Fitting a minibinder to a DUF2521 family protein

The binder covers a largely helical surface on a DUF2521 family protein from Anoxybacillus, where hydrophobic patches flank a group of acidic side chains.

The target sequence is MGILTSFTIKKLEKQLAYERNVLKDLSYRELCRRVRTYWQQYMIVSEVMETICIDIAIEAYLLGAHYSRFTYYGESVETVKSRCIDEYEQLIHELYEHMKLCRDGMYDTCARYVDVWWREGIEKGLRRQRLRLK

The starting binder, 69 residues long, is MLTPEEKRRRYMHIFRIEKPYVRTRIALERRIARANGMPRSQFSRRIRRMIQRTGRFIRRLMALRANEQ

Here is the predicted structure of the unmutated complex.
Amino acid sequence: MGILTSFTIKKLEKQLAYERNVLKDLSYRELCRRVRTYWQQYMIVSEVMETICIDIAIEAYLLGAHYSRFTYYGESVETVKSRCIDEYEQLIHELYEHMKLCRDGMYDTCARYVDVWWREGIEKGLRRQRLRLK
Amino acid sequence: MLTPEEKRRRYMHIFRIEKPYVRTRIALERRIARANGMPRSQFSRRIRRMIQRTGRFIRRLMALRANEQ
Repeated sequence: MGILTSFTIKKLEKQLAYERNVLKDLSYRELCRRVRTYWQQYMIVSEVMETICIDIAIEAYLLGAHYSRFTYYGESVETVKSRCIDEYEQLIHELYEHMKLCRDGMYDTCARYVDVWWREGIEKGLRRQRLRLK
Repeated sequence: MLTPEEKRRRYMHIFRIEKPYVRTRIALERRIARANGMPRSQFSRRIRRMIQRTGRFIRRLMALRANEQ
């Protein structure tokens, strides 16, 4: 019986297509440069830690883009953040758990990092909506 | 001119190149678990979640790299 599996596969394909559309204008080269520039101020970052930072940046960006529809409808950024606060804070916590292995006292640095990318995602989502008039 | 199937094949090839990252990531997660005295069941859940997240990350990374070259 493949009906449930078929629905699950179609939902995943739709999610992946959405993500590709949101990410299409984001340069991998520029993403890496921005990640390295941010973290080199605080520590020497290994290849695996840089990759974790890139992963978190992409997650935060997609989270912001997903919730940007509420900003388009007039909600403040703070109100929109409260709608996704559990997901938002989970990204900070996950990054912080890894950064603690390298250096203590990095929680605020991790929070600002996630916030930068989350806000970039908000702006991308708003741009998509304004260009499509939807 | 690449067909959708040819693009998918290129993405799977890139995914195989990124496989060493997953092995290194598992080792890092073990270090965190050891440092925190994490119970085995909690560690197993973290690894499953990490693997799922990594699968999504690799597909997203392949999309970003396709836009570059």

All structures and binding effects here are computed predictions, with no measurements behind them. Every substitution is in the binder, and each trial is compared with the reference, the best design so far.

1. Do Tyr21Leu and Ile32Phe do anything to predicted binding? Yes, they weaken it. In the binder's first helix, Tyr21 rests on the target's Val48 and Thr51, and Ile32 on its His98 and Leu101. The variant cannot be placed confidently. Leucine may cover too little, or phenylalanine may crowd its site.

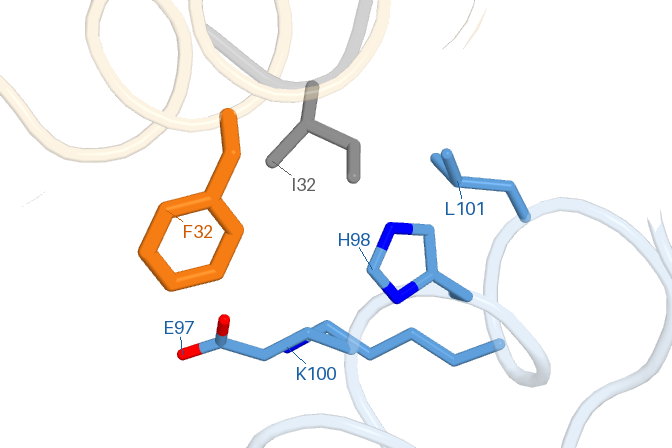
Ile32Phe beside the target's Glu97, His98, Lys100 and Leu101, with the old side chain gray, the new one orange and target residues blue. Each close-up shows one of several predicted models, with close polar atoms joined by dashes; the description keeps to bonds found in a majority of the models.

2. Is predicted binding lower or higher after Arg46Lys and Phe57Glu? Much lower, with no reliable pose. In the second helix, Arg46 forms a salt bridge with the target's Glu97, while Phe57 lies on its Thr51, Ile54, Asp55 and Ile58. Glutamate would bring negative charge to a partly oily patch that already has some, though the shorter lysine may also contribute.

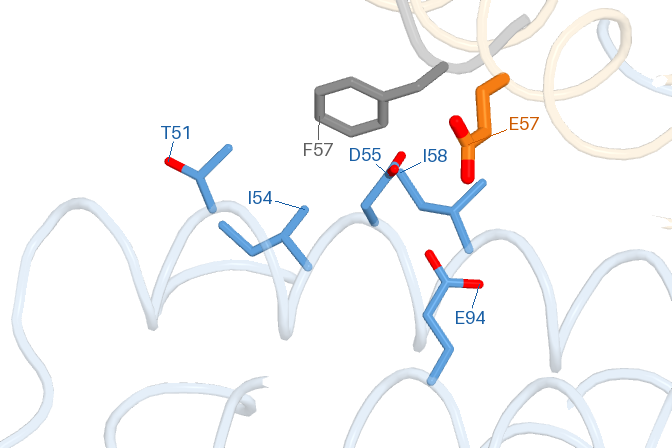
Phe57Glu with the target's Thr51, Ile54, Asp55 and Ile58.

3. Are Arg53Lys and Arg59Ala likely to harm binding? No, they are likely neutral. Lys53 gives up arginine's packing on the target's Asp55 and its salt bridges to Glu59 and Glu94, and the binder's Arg56 also lets go of Glu59. Ala59 still touches the target's Leu16. The contacts do not explain why these losses cost so little.

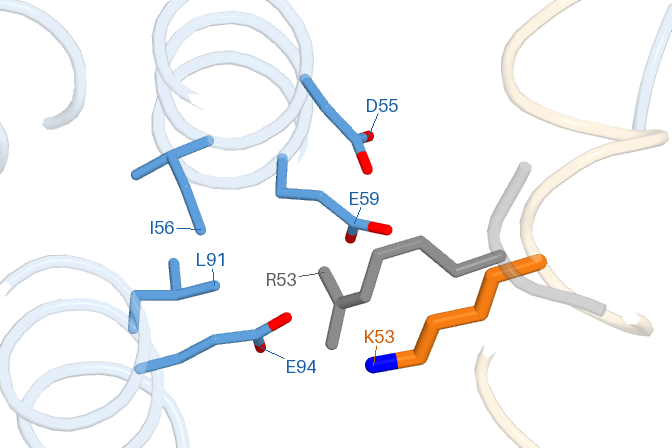
Arg53Lys with the target's Asp55, Glu59 and Glu94.

4. Do Glu29Asp and Leu64Phe affect modelled binding? Yes, they weaken it greatly, leaving the pose uncertain. Glu29 hydrogen-bonds to the target's His98, which a shorter aspartate might not reach. Leu64 nestles among the target's Leu23, Leu26, Tyr28 and Ile58, where a rigid ring might not fit.

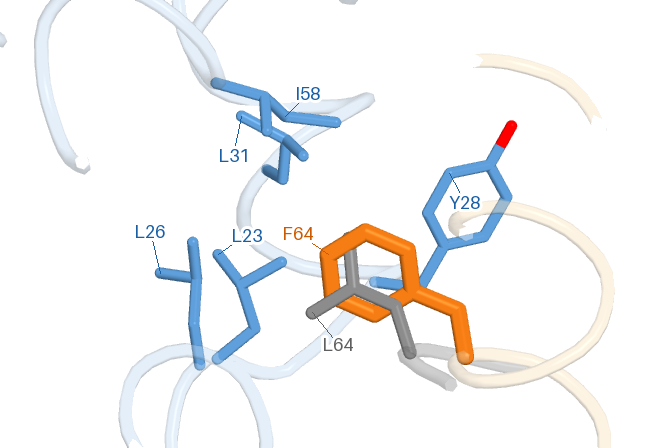
Leu64Phe among the target's Leu23, Leu26, Tyr28 and Ile58.

5. Is expected binding lower or higher with Arg59Trp and Leu64Glu? Far lower, and no dependable complex emerges. Tryptophan adds bulk where Arg59 meets the target's Leu16. Glutamate would bury a charge in the hydrophobic pocket that Leu64 fills, a plausible cause that this pair does not isolate.

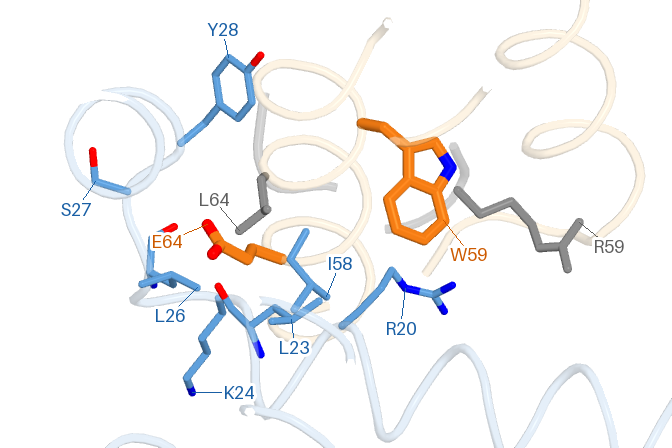
Leu64Glu and Arg59Trp, overlaid on the earlier design's pose, near the target's Arg20, Leu23, Tyr28 and Ile58.

6. Are Tyr21Trp and Glu29Asp likely to be harmful? Yes, predicted binding falls sharply, and the binder's position becomes doubtful. Tryptophan may be too broad for Tyr21's place on the target's Val48 and Thr51, and aspartate again shortens the link to its His98.

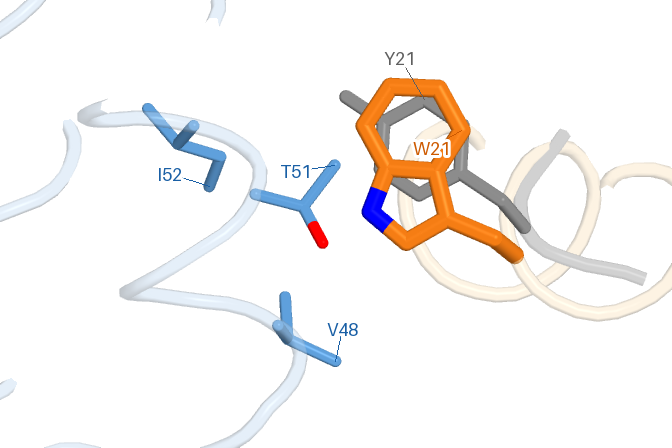
Tyr21Trp with the target's Val48, Thr51 and Ile52.

7. Do Phe57Leu and Gln69Ala change predicted binding? Yes, they strengthen it greatly, and this design becomes the reference. Of phenylalanine's target partners, Leu57 keeps only Asp55, and the binder's Leu28 leaves the target's His98. Residue 69, at the chain's end, makes no lasting contact in either form. The contacts do not explain the gain, though a smaller residue 57 might let the helix seat more comfortably.

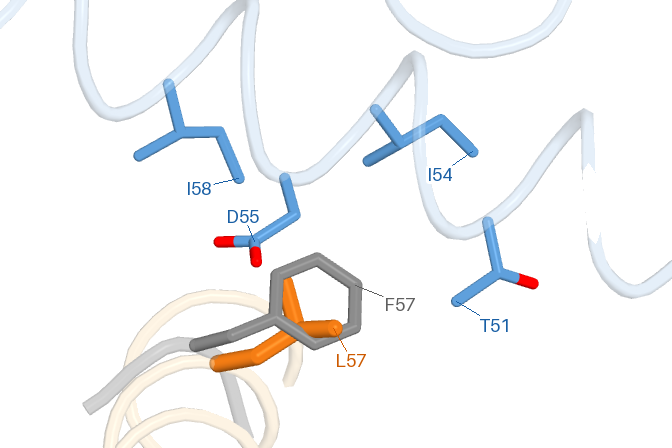
Phe57Leu with the target's Thr51, Ile54, Asp55 and Ile58.

8. Is computed binding lower or higher after Tyr21Phe and Arg65Ala? Much lower, with no trustworthy pose. Tyr21, now on the target's Val48, Thr51 and Ile52, loses only its hydroxyl. Alanine removes the long chain that Arg65 lays against the target's Tyr28. Either loss could matter.

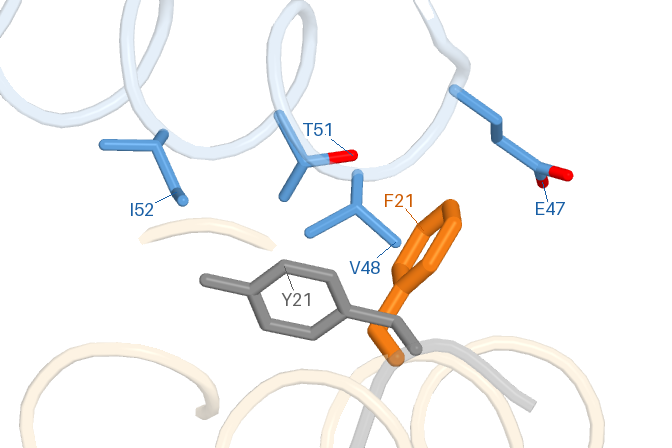
Tyr21Phe with the target's Glu47, Val48, Thr51 and Ile52.

9. Are Arg25Tyr and Glu29Leu likely to hurt binding? Yes, the predicted loss is large and the complex is poorly defined. Arg25 packs on the target's Ile52, pairs with its Glu94 and joins the binder's Glu29 in hydrogen-bonding to its His98. Tyrosine cannot form the salt bridge, and leucine's side chain cannot hydrogen-bond, so this polar network probably unravels.

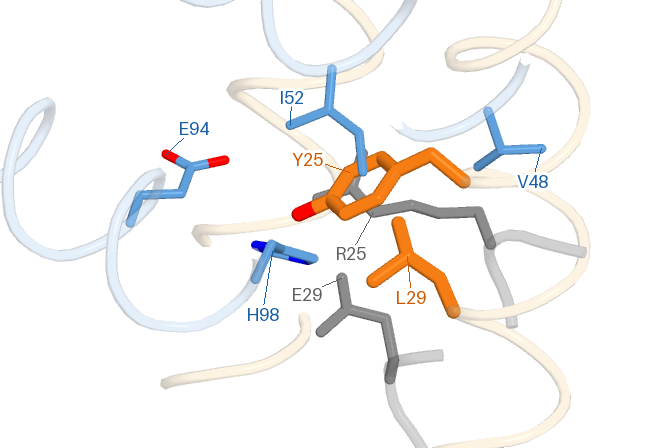
Arg25Tyr and Glu29Leu, overlaid on the earlier design's pose, with the target's Ile52, Glu94 and His98.

10. Do Leu57Met and Arg65Lys do anything to expected binding? Yes, they weaken it severely, and the pose is unresolved. Methionine is longer and more flexible than the leucine touching the target's Asp55, while lysine lacks the flat guanidinium group that arginine can offer its Tyr28. The contacts do not account for so large an effect from such mild substitutions.

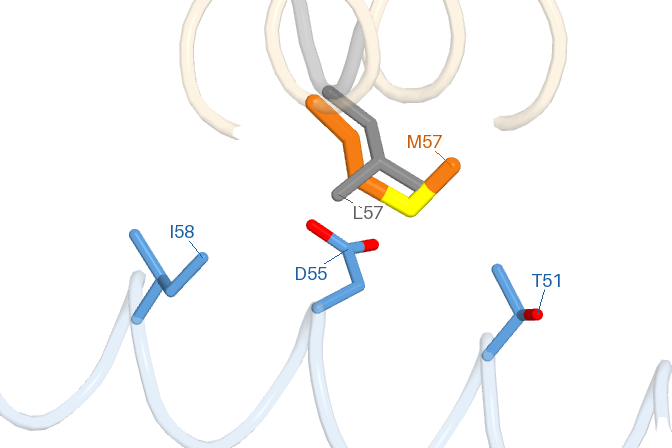
Leu57Met with the target's Thr51, Asp55 and Ile58.

11. Is predicted binding lower or higher with Asn36Arg and Glu68Tyr? Far lower, without a credible placement. Asn36, in the first helix, only grazes the target's Glu97, and Glu68 hydrogen-bonds to the backbone of its Arg29. A bulky tyrosine may be a poor replacement for that carboxylate, although the arginine could share responsibility.

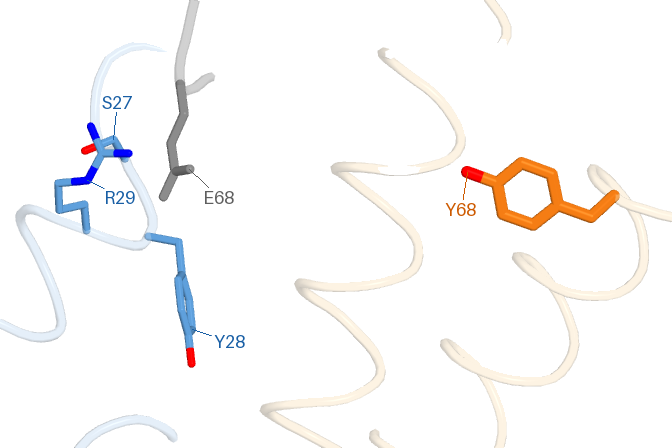
Glu68Tyr, overlaid on the earlier design's pose, with the target's Ser27, Tyr28 and Arg29.

12. Are Arg53Ala and Arg60His likely to be harmful? Yes, modelled binding drops steeply and no clear pose remains. Arg53 now forms salt bridges with the target's Asp55, Glu59 and Glu94. Arg60 bridges to the target's Glu19 and Glu59 while packing on its Leu23, Ile58 and Leu62. Short and mostly uncharged, histidine is unlikely to do both jobs, and alanine removes further positive charge from this acidic region.

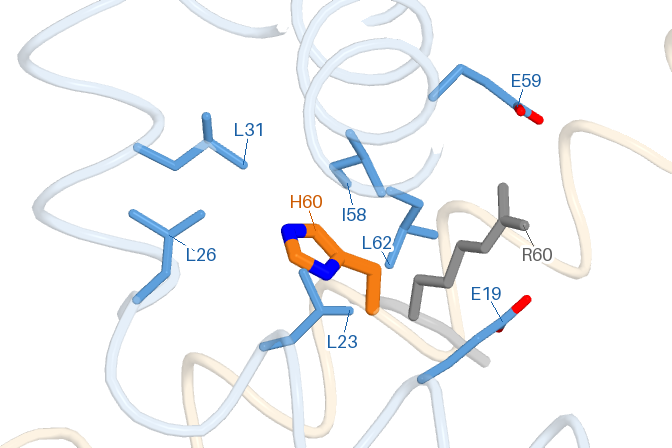
Arg60His, overlaid on the earlier design's pose, with the target's Glu19, Leu23, Ile58, Glu59 and Leu62.

13. Do Thr24Val and Arg46Ser alter predicted binding? Yes, they weaken it greatly, leaving the binder's placement unsure. Valine is about the size of the threonine resting on the target's Val48, whereas serine cannot keep Arg46's salt bridge to its Glu97. That makes serine the likelier cause, though it is not tested alone.

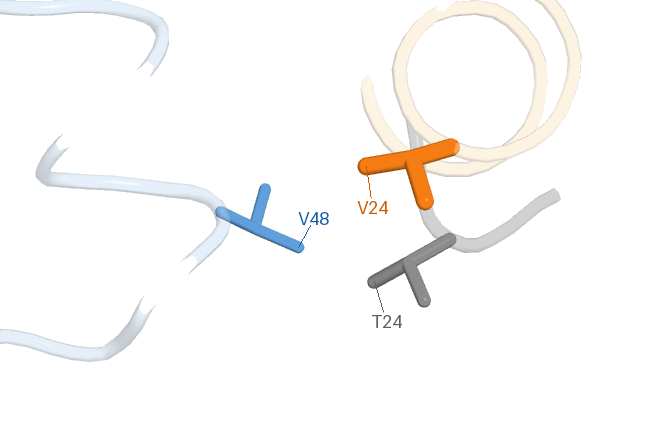
Thr24Val beside the target's Val48.

14. Is expected binding lower or higher after Ala63Ile and Glu68Asp? Higher, and this design becomes the reference. Ala63 merely brushes the target's Arg20, but Ile63 packs against its Glu19, Arg20 and Leu23. Asp68 keeps the hydrogen bond to the target's Arg29 backbone, adds bonds to its Ser27 and Tyr28 backbone, and packs on Tyr28. Both fuller packing and a better-placed carboxylate plausibly help.

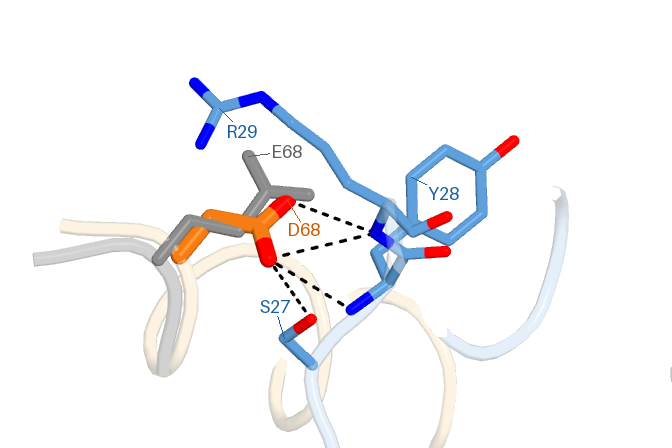
Glu68Asp with the target's Ser27, Tyr28 and Arg29.

15. Are Pro20Gln and Leu28Val likely to harm binding? No, they are predicted to be neutral, so the reference stays. Residue 20 has no persistent target contact either way. The shorter Val28 keeps the target's Val48 but loses its Leu101, while the binder's Arg25 gains packing on Val48, perhaps compensating.

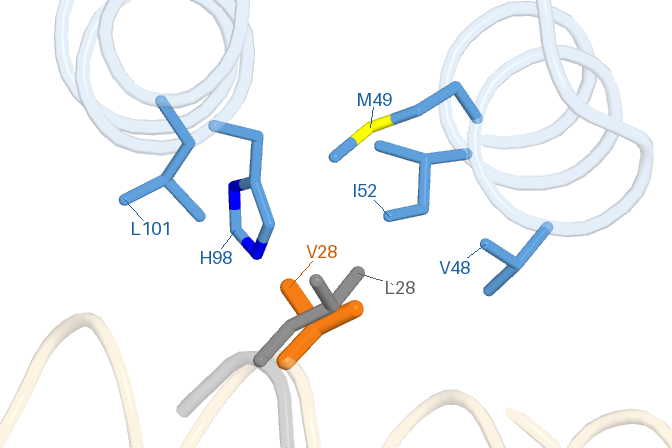
Leu28Val with the target's Val48, His98 and Leu101.

16. Do Glu29His and Asn67Trp affect computed binding? Yes, they weaken it drastically, and no convincing pose is found. Asn67's small amide hydrogen-bonds to the target's backbone at Leu23, Lys24 and Leu26, an arrangement tryptophan is unlikely to reproduce. Histidine also replaces the carboxylate that bonds to the target's His98.

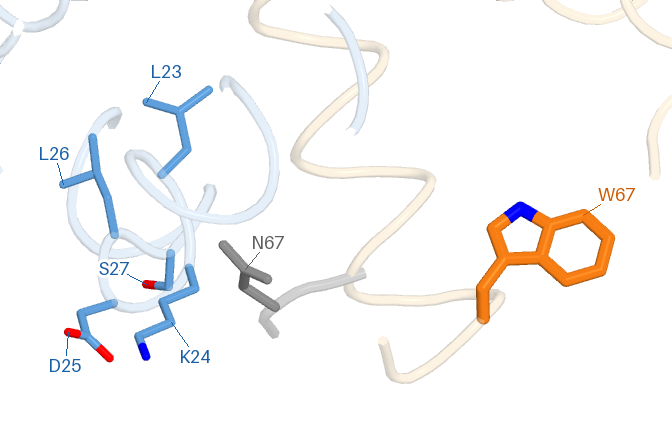
Asn67Trp, overlaid on the earlier design's pose, with the target's Leu23, Lys24 and Leu26.

17. Is predicted binding lower or higher with Ile14Phe and Leu28Val? Neither, it is essentially the same. Residue 14, in the first helix, stays off the interface. Val28 only skims the target's Val48, His98 and Leu101, and the binder's Arg25 again picks up Val48. Leucine's full reach seems dispensable.

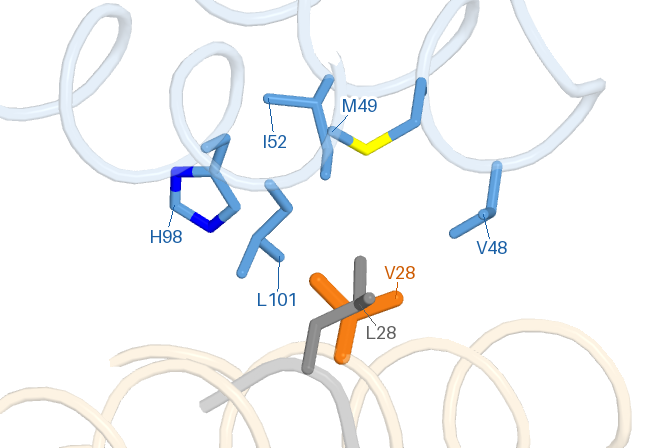
Leu28Val with the target's Val48, Met49, His98 and Leu101.

18. Are Ile14Phe and Thr24Ala likely to be harmful? No, they are likely neutral for binding. Phe14 again has no steady partner, Ala24 touches the target's Val48 as threonine does, and the binder's Leu28 regains the target's His98. Threonine's hydroxyl appears unnecessary, which fits the suspicion of serine in trial 13.

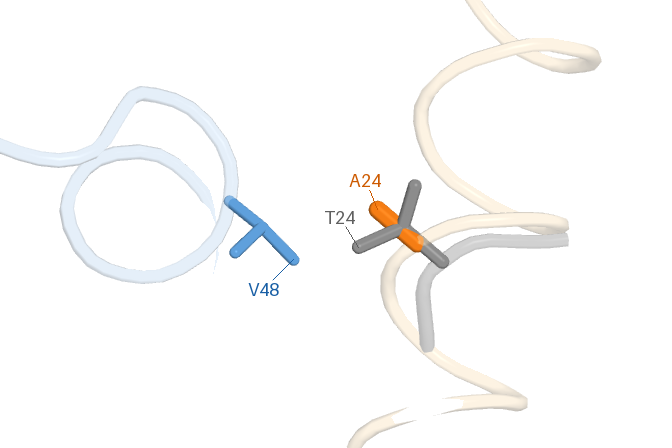
Thr24Ala beside the target's Val48.

19. Do Ile14Phe and Arg49Asn do anything to predicted binding? Not really, and the reference stands. Neither position holds on to the target before or after, which probably explains the tolerance.

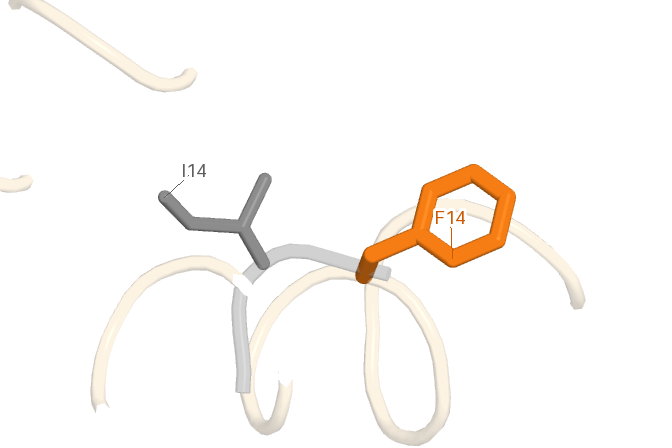
Ile14Phe, with no target residue near enough to draw.

The best design comes from trial 14 and carries Phe57Leu, Ala63Ile, Glu68Asp and Gln69Ala. It is predicted to bind far better than the start, with a confidently modelled interface.

Its sequence is MLTPEEKRRRYMHIFRIEKPYVRTRIALERRIARANGMPRSQFSRRIRRMIQRTGRLIRRLMILRANDA

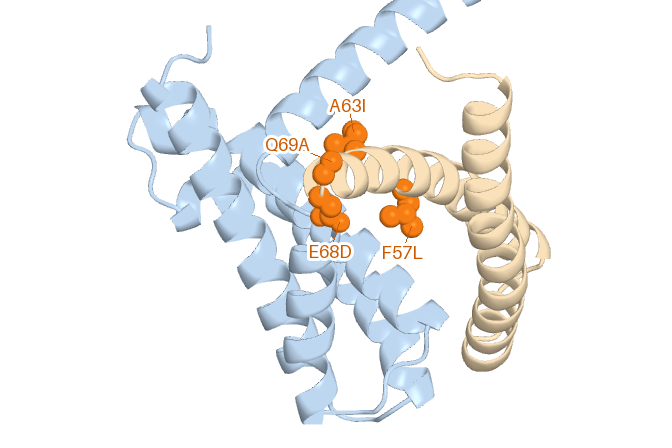
The final complex, with the target pale blue, the binder pale orange and side chains that differ from the start as orange spheres.

What does this target want from a binder? Since substitutions come in pairs, single-position preferences are inferences. On the binder's second helix, the predictions favor aliphatic side chains at 57, 63 and 64, with Leu64 in the hydrophobic pocket and Arg65 against the target's Tyr28. They favor short polar residues, Asn67 and Asp68, to hydrogen-bond with the target's loop and neighboring backbone. The acidic patch suits arginine at binder positions 25, 46 and 60, with arginine or lysine at 53. On the first helix, the favored design keeps Tyr21 and Ile32 for packing and Glu29 for the target's His98.

Binder positions 14, 20 and 49 tolerate the substitutions tried, and 24, 28 and 59 accept smaller side chains. The predictions argue against negative charge at 57 or 64, new aromatic bulk at 64, 67 or 68, and removing the polar groups that meet the target's acids and His98.